# Design review: a nanobody against a DUF192 domain-containing protein

The target is a DUF192 domain-containing protein from the Microgenomates group, possibly a single domain of it: MVGVAFKKNITPVYFETRWGLHTFFVRKPIDVVICDDNFIVRKIMRNLKPWKVLFWDPRYKKVLELPLNYKKYSKVKIGDRIQF

The starting binder is a 119-residue nanobody (VHH): QLQLVETGGGLVKPGGSLRLSCVVSGFTVSDYLMAWVRQAPGKELEWVSYILPSEGTTYYEDSVKGRFTISTDNAKNTLYLQMSSLKPEDTAVYYCARDSDSEEYEKYWGQGTQVTVSS

Predicted structure:
Amino acid sequence: MVGVAFKKNITPVYFETRWGLHTFFVRKPIDVVICDDNFIVRKIMRNLKPWKVLFWDPRYKKVLELPLNYKKYSKVKIGDRIQF
Amino acid sequence: QLQLVETGGGLVKPGGSLRLSCVVSGFTVSDYLMAWVRQAPGKELEWVSYILPSEGTTYYEDSVKGRFTISTDNAKNTLYLQMSSLKPEDTAVYYCARDSDSEEYEKYWGQGTQVTVSS
Repeated sequence: MVGVAFKKNITPVYFETRWGLHTFFVRKPIDVVICDDNFIVRKIMRNLKPWKVLFWDPRYKKVLELPLNYKKYSKVKIGDRIQF
Repeated sequence: QLQLVETGGGLVKPGGSLRLSCVVSGFTVSDYLMAWVRQAPGKELEWVSYILPSEGTTYYEDSVKGRFTISTDNAKNTLYLQMSSLKPEDTAVYYCARDSDSEEYEKYWGQGTQVTVSS
């Protein structure tokens, strides 16, 4: 499992991994959006607390980490096409 | 009610084999993405293998490909990890886990079973 999100989180962070993430060093909860290669949302996890592990269908590798309820993505739903 | 229990760990010599079992209650294993994850002493969590039983699709971390096999037995609602050609670097606590759509994901995570590969 690839470690992610070690920064103080006040802005969105984009990266690619298929192999899950953890929030062991994250200080505050985050939102996570997972997309396929066409930027279609396939998984959303809101309010993911520190010291947790998240994994998903490894066909999808586009990962967007967000501050809680970040306005640009606060209403995003499964199936939406989004831009990072 | 929701429970994942890992068993089958132990001490084994390099080159040996073990089969880990994860007995699940509270949900049907075949309906979900299931995973084995491991943590070696002093290291970050590392994914090992995923299975999507509805599609029969499996995924393996590069260092275990050809040595480990993930599978399910739907009649027993059980997830397996068959490990062979074990190496000292496979030493870890191995966890069974399910994909989750909610912040309550820790309910879908087992307590772990220790695998130790040593001469």

The site consists mostly of loops. It takes in the target's stretch from R46 to R59, a second patch around its W19, its M1, and its strand residues K43 and M45. Numbering is sequential along each chain and follows no antibody scheme. All structures and binding effects here are computed, not measured. Each variant is compared with the baseline, the best design up to that point.

## The CDR3 edge and the CDR2 face

In CDR3, E103Y replaces a glutamate that hydrogen-bonds to the target's N47 and forms a salt bridge with its K49. With this substitution, the binder's predicted hold on the target loosens. The variant has no reliable pose to inspect, but tyrosine cannot supply the charge that pairs with lysine, which is a plausible cost.

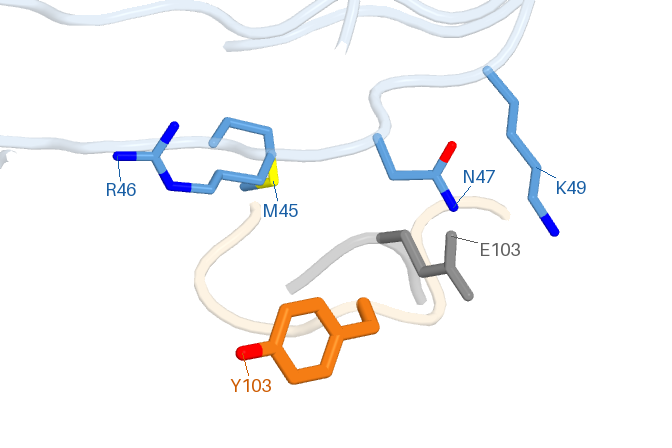
E103Y, with the old side chain in gray, the new one in orange, and the target's M45, R46, N47 and K49 in blue. Each close-up shows one of several predicted models, with close polar atoms joined by dashes; the text follows the consensus of the predictions, so the two can differ.

Y50A shortens a CDR2 side chain that rests against the target's F55 and P58. Given this substitution, the binder is expected to bind the target worse. Its placement is uncertain, though a methyl group probably leaves empty much of the space that the ring fills.

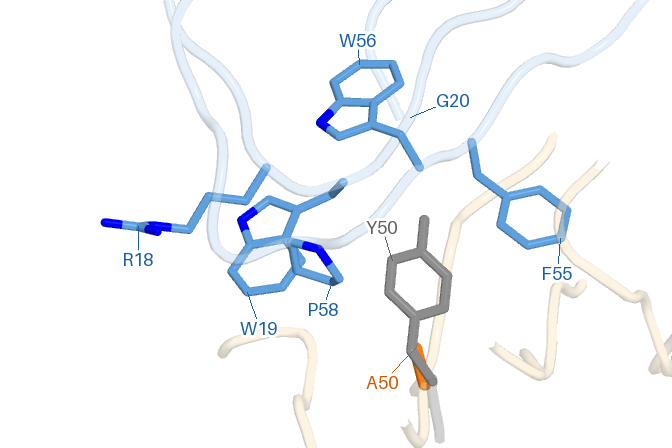
Y50A beside the target's W19, F55, W56 and P58.

Y59W enlarges a CDR2 aromatic that lies on the target's P58. Carrying it, the binder is predicted to bind better than the baseline, and Y59W is kept. The tryptophan retains the proline contact and also reaches the target's W19, suggesting that its broader ring bridges the two loops.

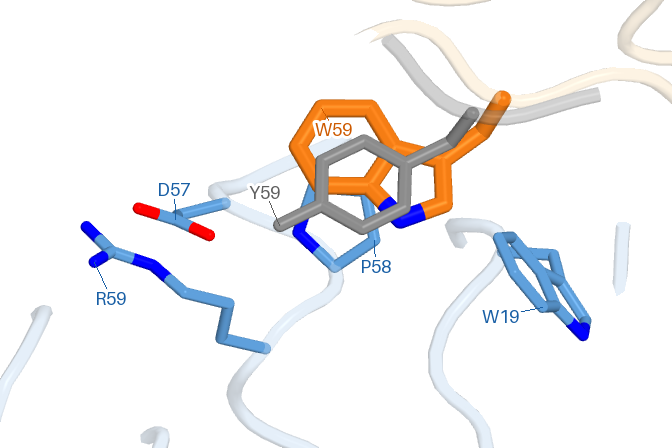
Y59W with the target's W19, D57, P58 and R59.

T57L changes a CDR2 threonine that makes no consistent contact with the target. With leucine there, the binder is expected to hold the target more firmly, so T57L joins Y59W in the baseline. The leucine lies against the target's R59, while the binder's L33 loses contact with the target's P58. Arginine has a hydrocarbon stem beneath its charged tip, and covering it may account for the gain.

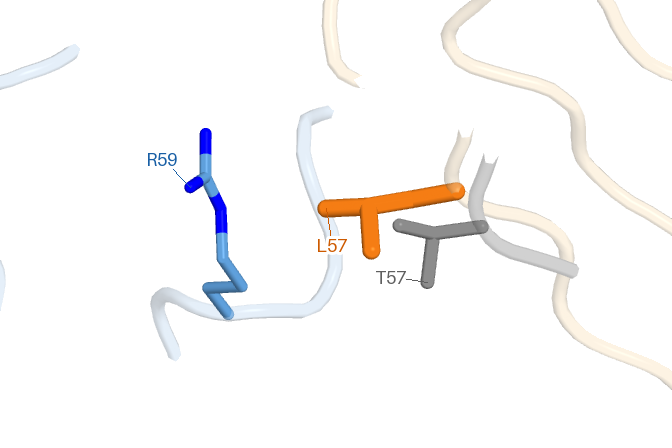
T57L next to the target's R59.

Y50I replaces the binder's tyrosine that, in this baseline, touches the target's W19, F55 and P58 and hydrogen-bonds to the W19 backbone. Predicted binding by this variant trails that of the baseline. Isoleucine keeps the F55 and P58 contacts but loses those with W19, and the binder's L33 picks up the target's D57. Taken with Y50A, this suggests that the position needs the reach of tyrosine, and perhaps its hydroxyl.

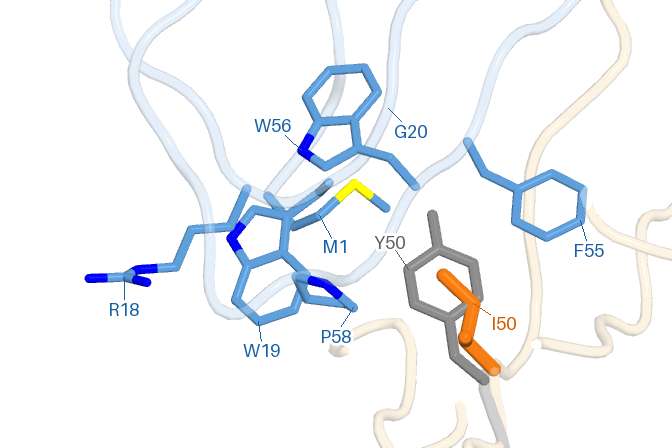
Y50I among the target's W19, G20, F55 and P58.

## Around the target's K43, F55 and P58

D99I puts a branched hydrocarbon in place of a CDR3 aspartate that forms a salt bridge with the target's K43. The binder's modelled hold on the target loosens sharply. No dependable pose emerges, so loss of the charge pair is only the likely explanation.

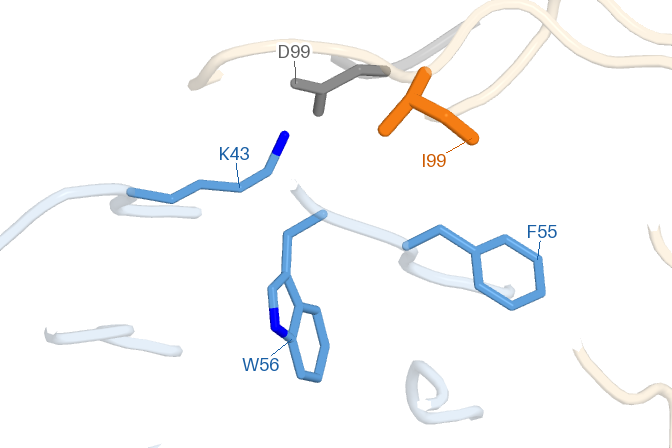
D99I with the target's K43, F55 and W56.

D99F exchanges the same partner of the target's K43 for an aromatic ring. If the binder is given D99F, it is predicted to bind far worse. The new contacts are again uncertain. Two differently shaped hydrophobic residues both fare badly, which points to a need for the carboxylate despite the target's aromatics nearby.

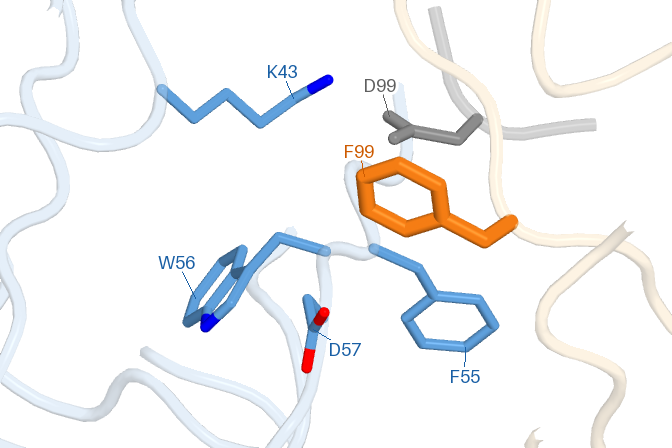
D99F with the target's K43, F55, W56 and D57.

In CDR1, L33I moves the branch point of a side chain that sits against the target's F55 and W56. Carrying L33I, the binder is computed to bind worse than the baseline. Isoleucine keeps the target's F55 but trades its W56 for its D57, and the binder's D99 now meets F55 too. An aspartate is presumably a poorer neighbor for a hydrocarbon than a tryptophan is.

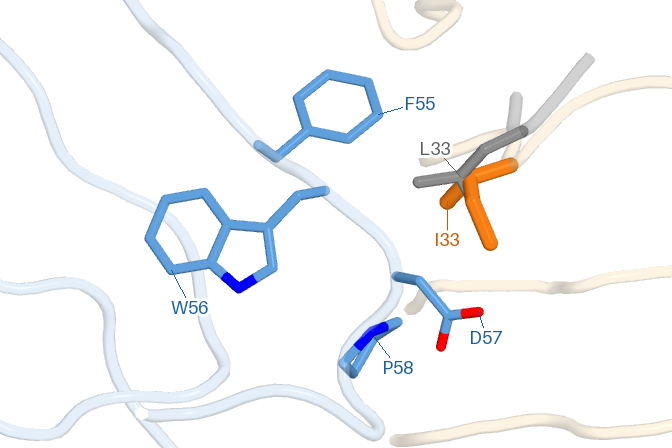
L33I against the target's F55, W56, D57 and P58.

W59R puts arginine in place of the binder's tryptophan that spans the target's W19 and P58. With it, the binder is predicted to hold the target much less firmly. The complex cannot be modelled with confidence. A flexible, charged chain probably replaces the flat ring poorly, and the target's own R59 nearby may repel it.

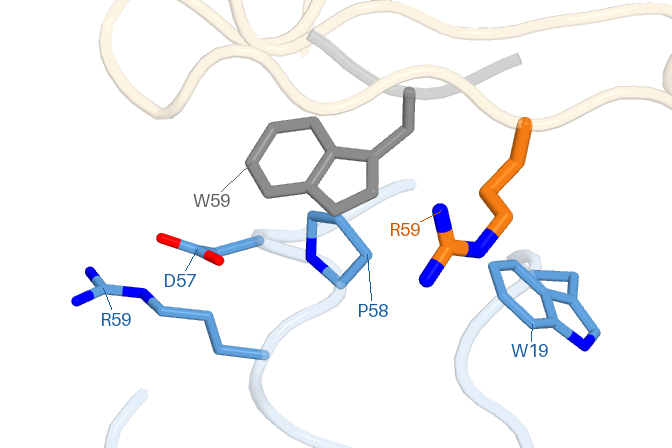
W59R near the target's W19, D57, P58 and R59.

R98F alters a CDR3 arginine that only grazes the target's F55. Computed binding by the variant falls short of the baseline. The phenylalanine likewise stays at the fringe of F55, although the binder's D99 gains contact with that residue. These contacts do not explain the decline.

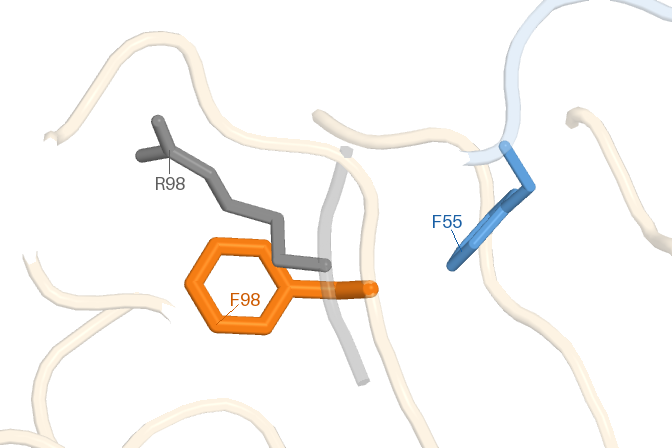
R98F and the target's F55.

## CDR3 along the target's L48 to F55

Y105L swaps a CDR3 tyrosine, which lies against the target's L48 and K52, for a smaller aliphatic residue. With Y105L, the binder's predicted hold tightens, and the substitution enters the baseline alongside T57L and Y59W. The leucine settles on the target's L54 instead, and the binder's L33 regains the target's P58. A snug fit between the leucines may be responsible, possibly helped by a small shift in how the binder sits.

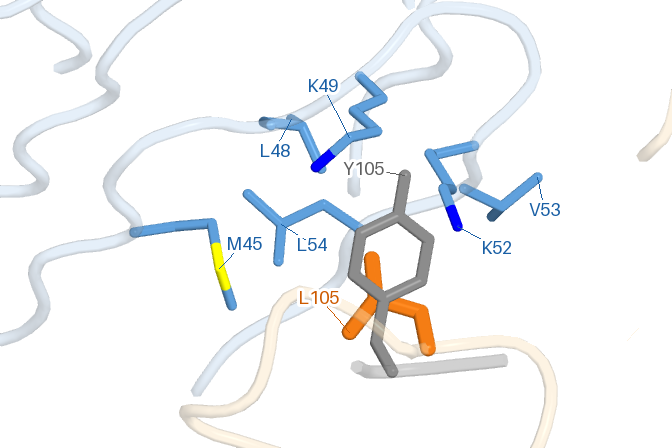
Y105L with the target's L48, K52, V53 and L54.

K107D reverses the charge of a CDR3 lysine that has no lasting contact with the target. Given K107D, the binder is predicted to bind less well. The aspartate merely brushes the target's V53, L54 and F55. Elsewhere, the binder's framework W47 gains contact with the target's V53 and F55 and a hydrogen bond to its W19 backbone. Meanwhile, the binder's D101 loses its salt bridge to the target's K43, and the binder's L105 leaves the target's L54. The binder appears to reseat itself, giving up more in CDR3 than it gains in the framework.

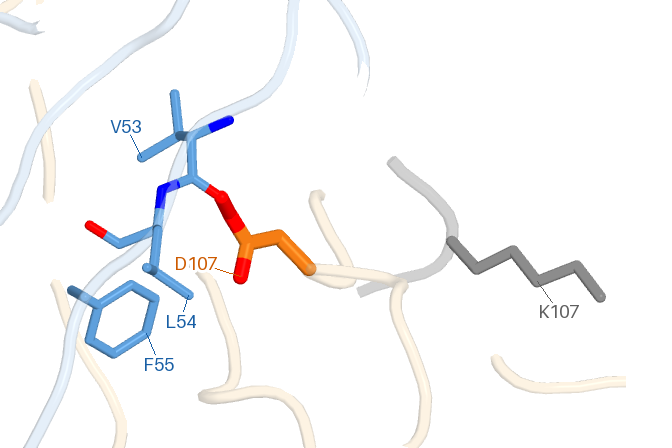
K107D, with the old binder laid onto the new pose, beside the target's V53, L54 and F55.

R98V places a small, branched residue at the CDR3 position where arginine skims the target's F55. Carrying it, the binder is expected to bind worse than the baseline. As with R98F, the side chain scarcely reaches F55 and the binder's D99 moves against that residue. The contacts again offer no clear cause; the arginine may help to support the shape of CDR3.

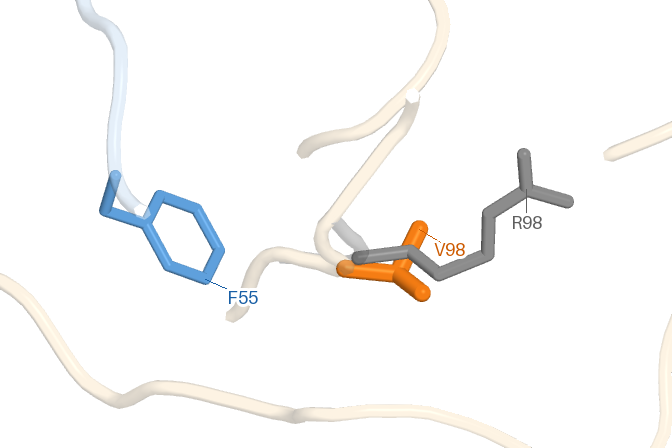
R98V and the target's F55.

## CDR1 and CDR2 against the target's F55 to R59

L52D introduces a charge in CDR2, where leucine makes only glancing contact with the target's D57 and R59. With L52D, the modelled binder holds the target far less firmly. The aspartate forms a salt bridge with R59 but also sits close to the like-charged D57, and the binder's E106 loses its close packing against the target's K52. Repulsion and the cost of stripping water from a carboxylate probably outweigh the new pairing.

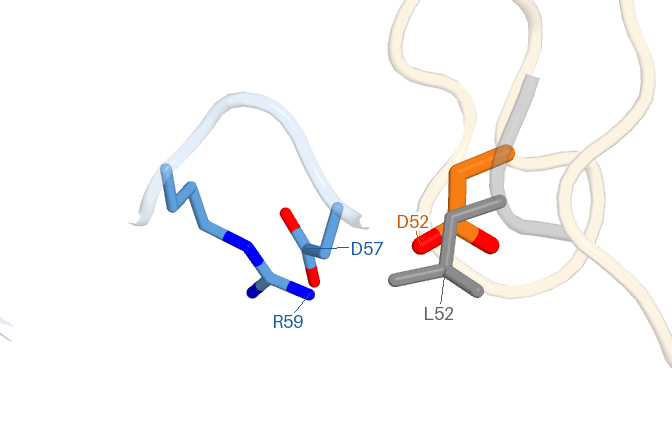
L52D beside the target's D57 and R59.

L33G removes the CDR1 side chain that now contacts the target's F55, W56 and P58. Predicted binding by this variant trails the baseline by a wide margin. Glycine makes no stable contact. The binder's Y50 shifts toward the target's W56 and D57 and loses its hydrogen bond, and both it and the binder's W59 come away from the target's W19. Together with L33I, this suggests that leucine's particular shape suits the spot, and that its bulk helps keep the CDR2 aromatics in position.

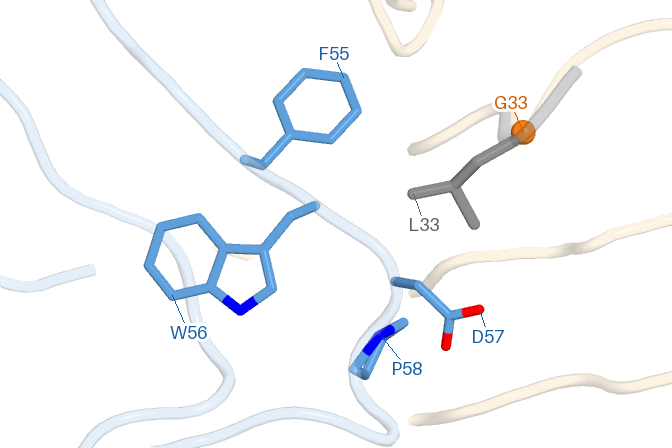
L33G with the target's F55, W56, D57 and P58.

W59K substitutes lysine for the binder's tryptophan lying across the target's W19 and P58. The binder's computed hold on the target loosens greatly. There is no trustworthy pose, but the result echoes W59R and supports the inference that this position prefers a broad ring to a positively charged chain.

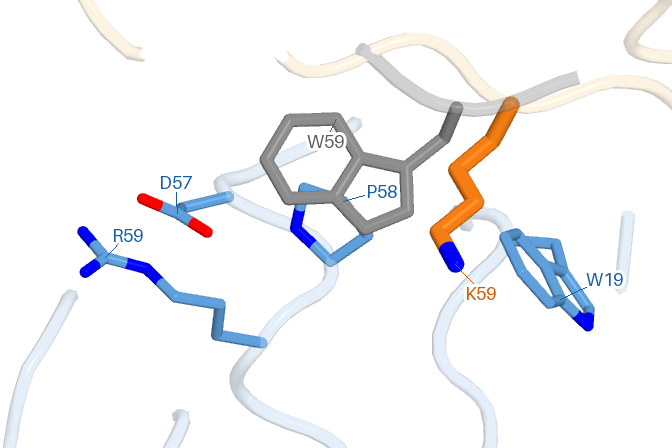
W59K near the target's W19, D57, P58 and R59.

## The interface as a whole

The best design of the series carries T57L, Y59W and Y105L. It is predicted to bind far better than the start, and its interface is modelled with moderate confidence.

Its sequence is: QLQLVETGGGLVKPGGSLRLSCVVSGFTVSDYLMAWVRQAPGKELEWVSYILPSEGLTWYEDSVKGRFTISTDNAKNTLYLQMSSLKPEDTAVYYCARDSDSEELEKYWGQGTQVTVSS

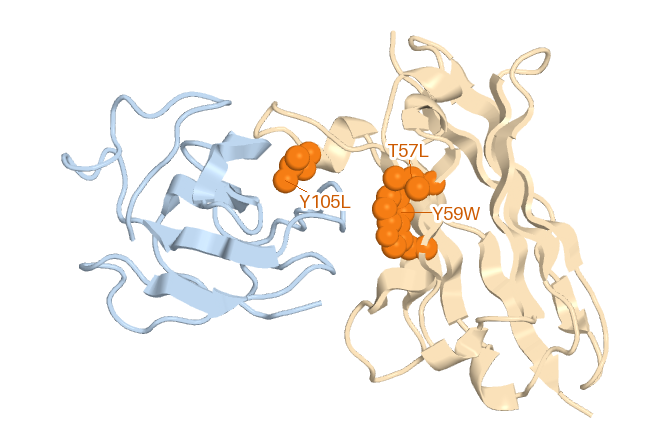
The whole final complex, with the target in pale blue, the binder in pale orange, and the side chains that differ from the start as orange spheres.

## What the target wants from a binder

The predictions favor close nonpolar cover over the target's W19, F55, W56 and P58. On the binder, that means leucine at 33, tyrosine at 50 with its hydrogen bond to the target's backbone, and a large aromatic at 59, where tryptophan outranks tyrosine. Leucine is also favored at binder positions 57 and 105, against the target's R59 and L54 respectively.

Acidic CDR3 residues are favored opposite the target's lysines, above all the binder's D99 at the target's K43. Glutamate outranks tyrosine at binder position 103, although its starting salt bridge is not among the final contacts. The binder's D101 and E106 pair with the target's K43 and K52, and its framework residues V37, L45, W47 and W109 add packing, but no variant tests these directly.

The largest predicted losses come from a hydrophobic residue at binder position 99, a positive charge at 59, glycine at 33, and an aspartate at 52 beside the target's D57. The predictions also argue against shrinking the binder's Y50, putting isoleucine at 33, making R98 hydrophobic or reversing the charge of K107. The binder's L52, R98 and K107 hardly touch the target, so sparse contact is no assurance that a position is free to change.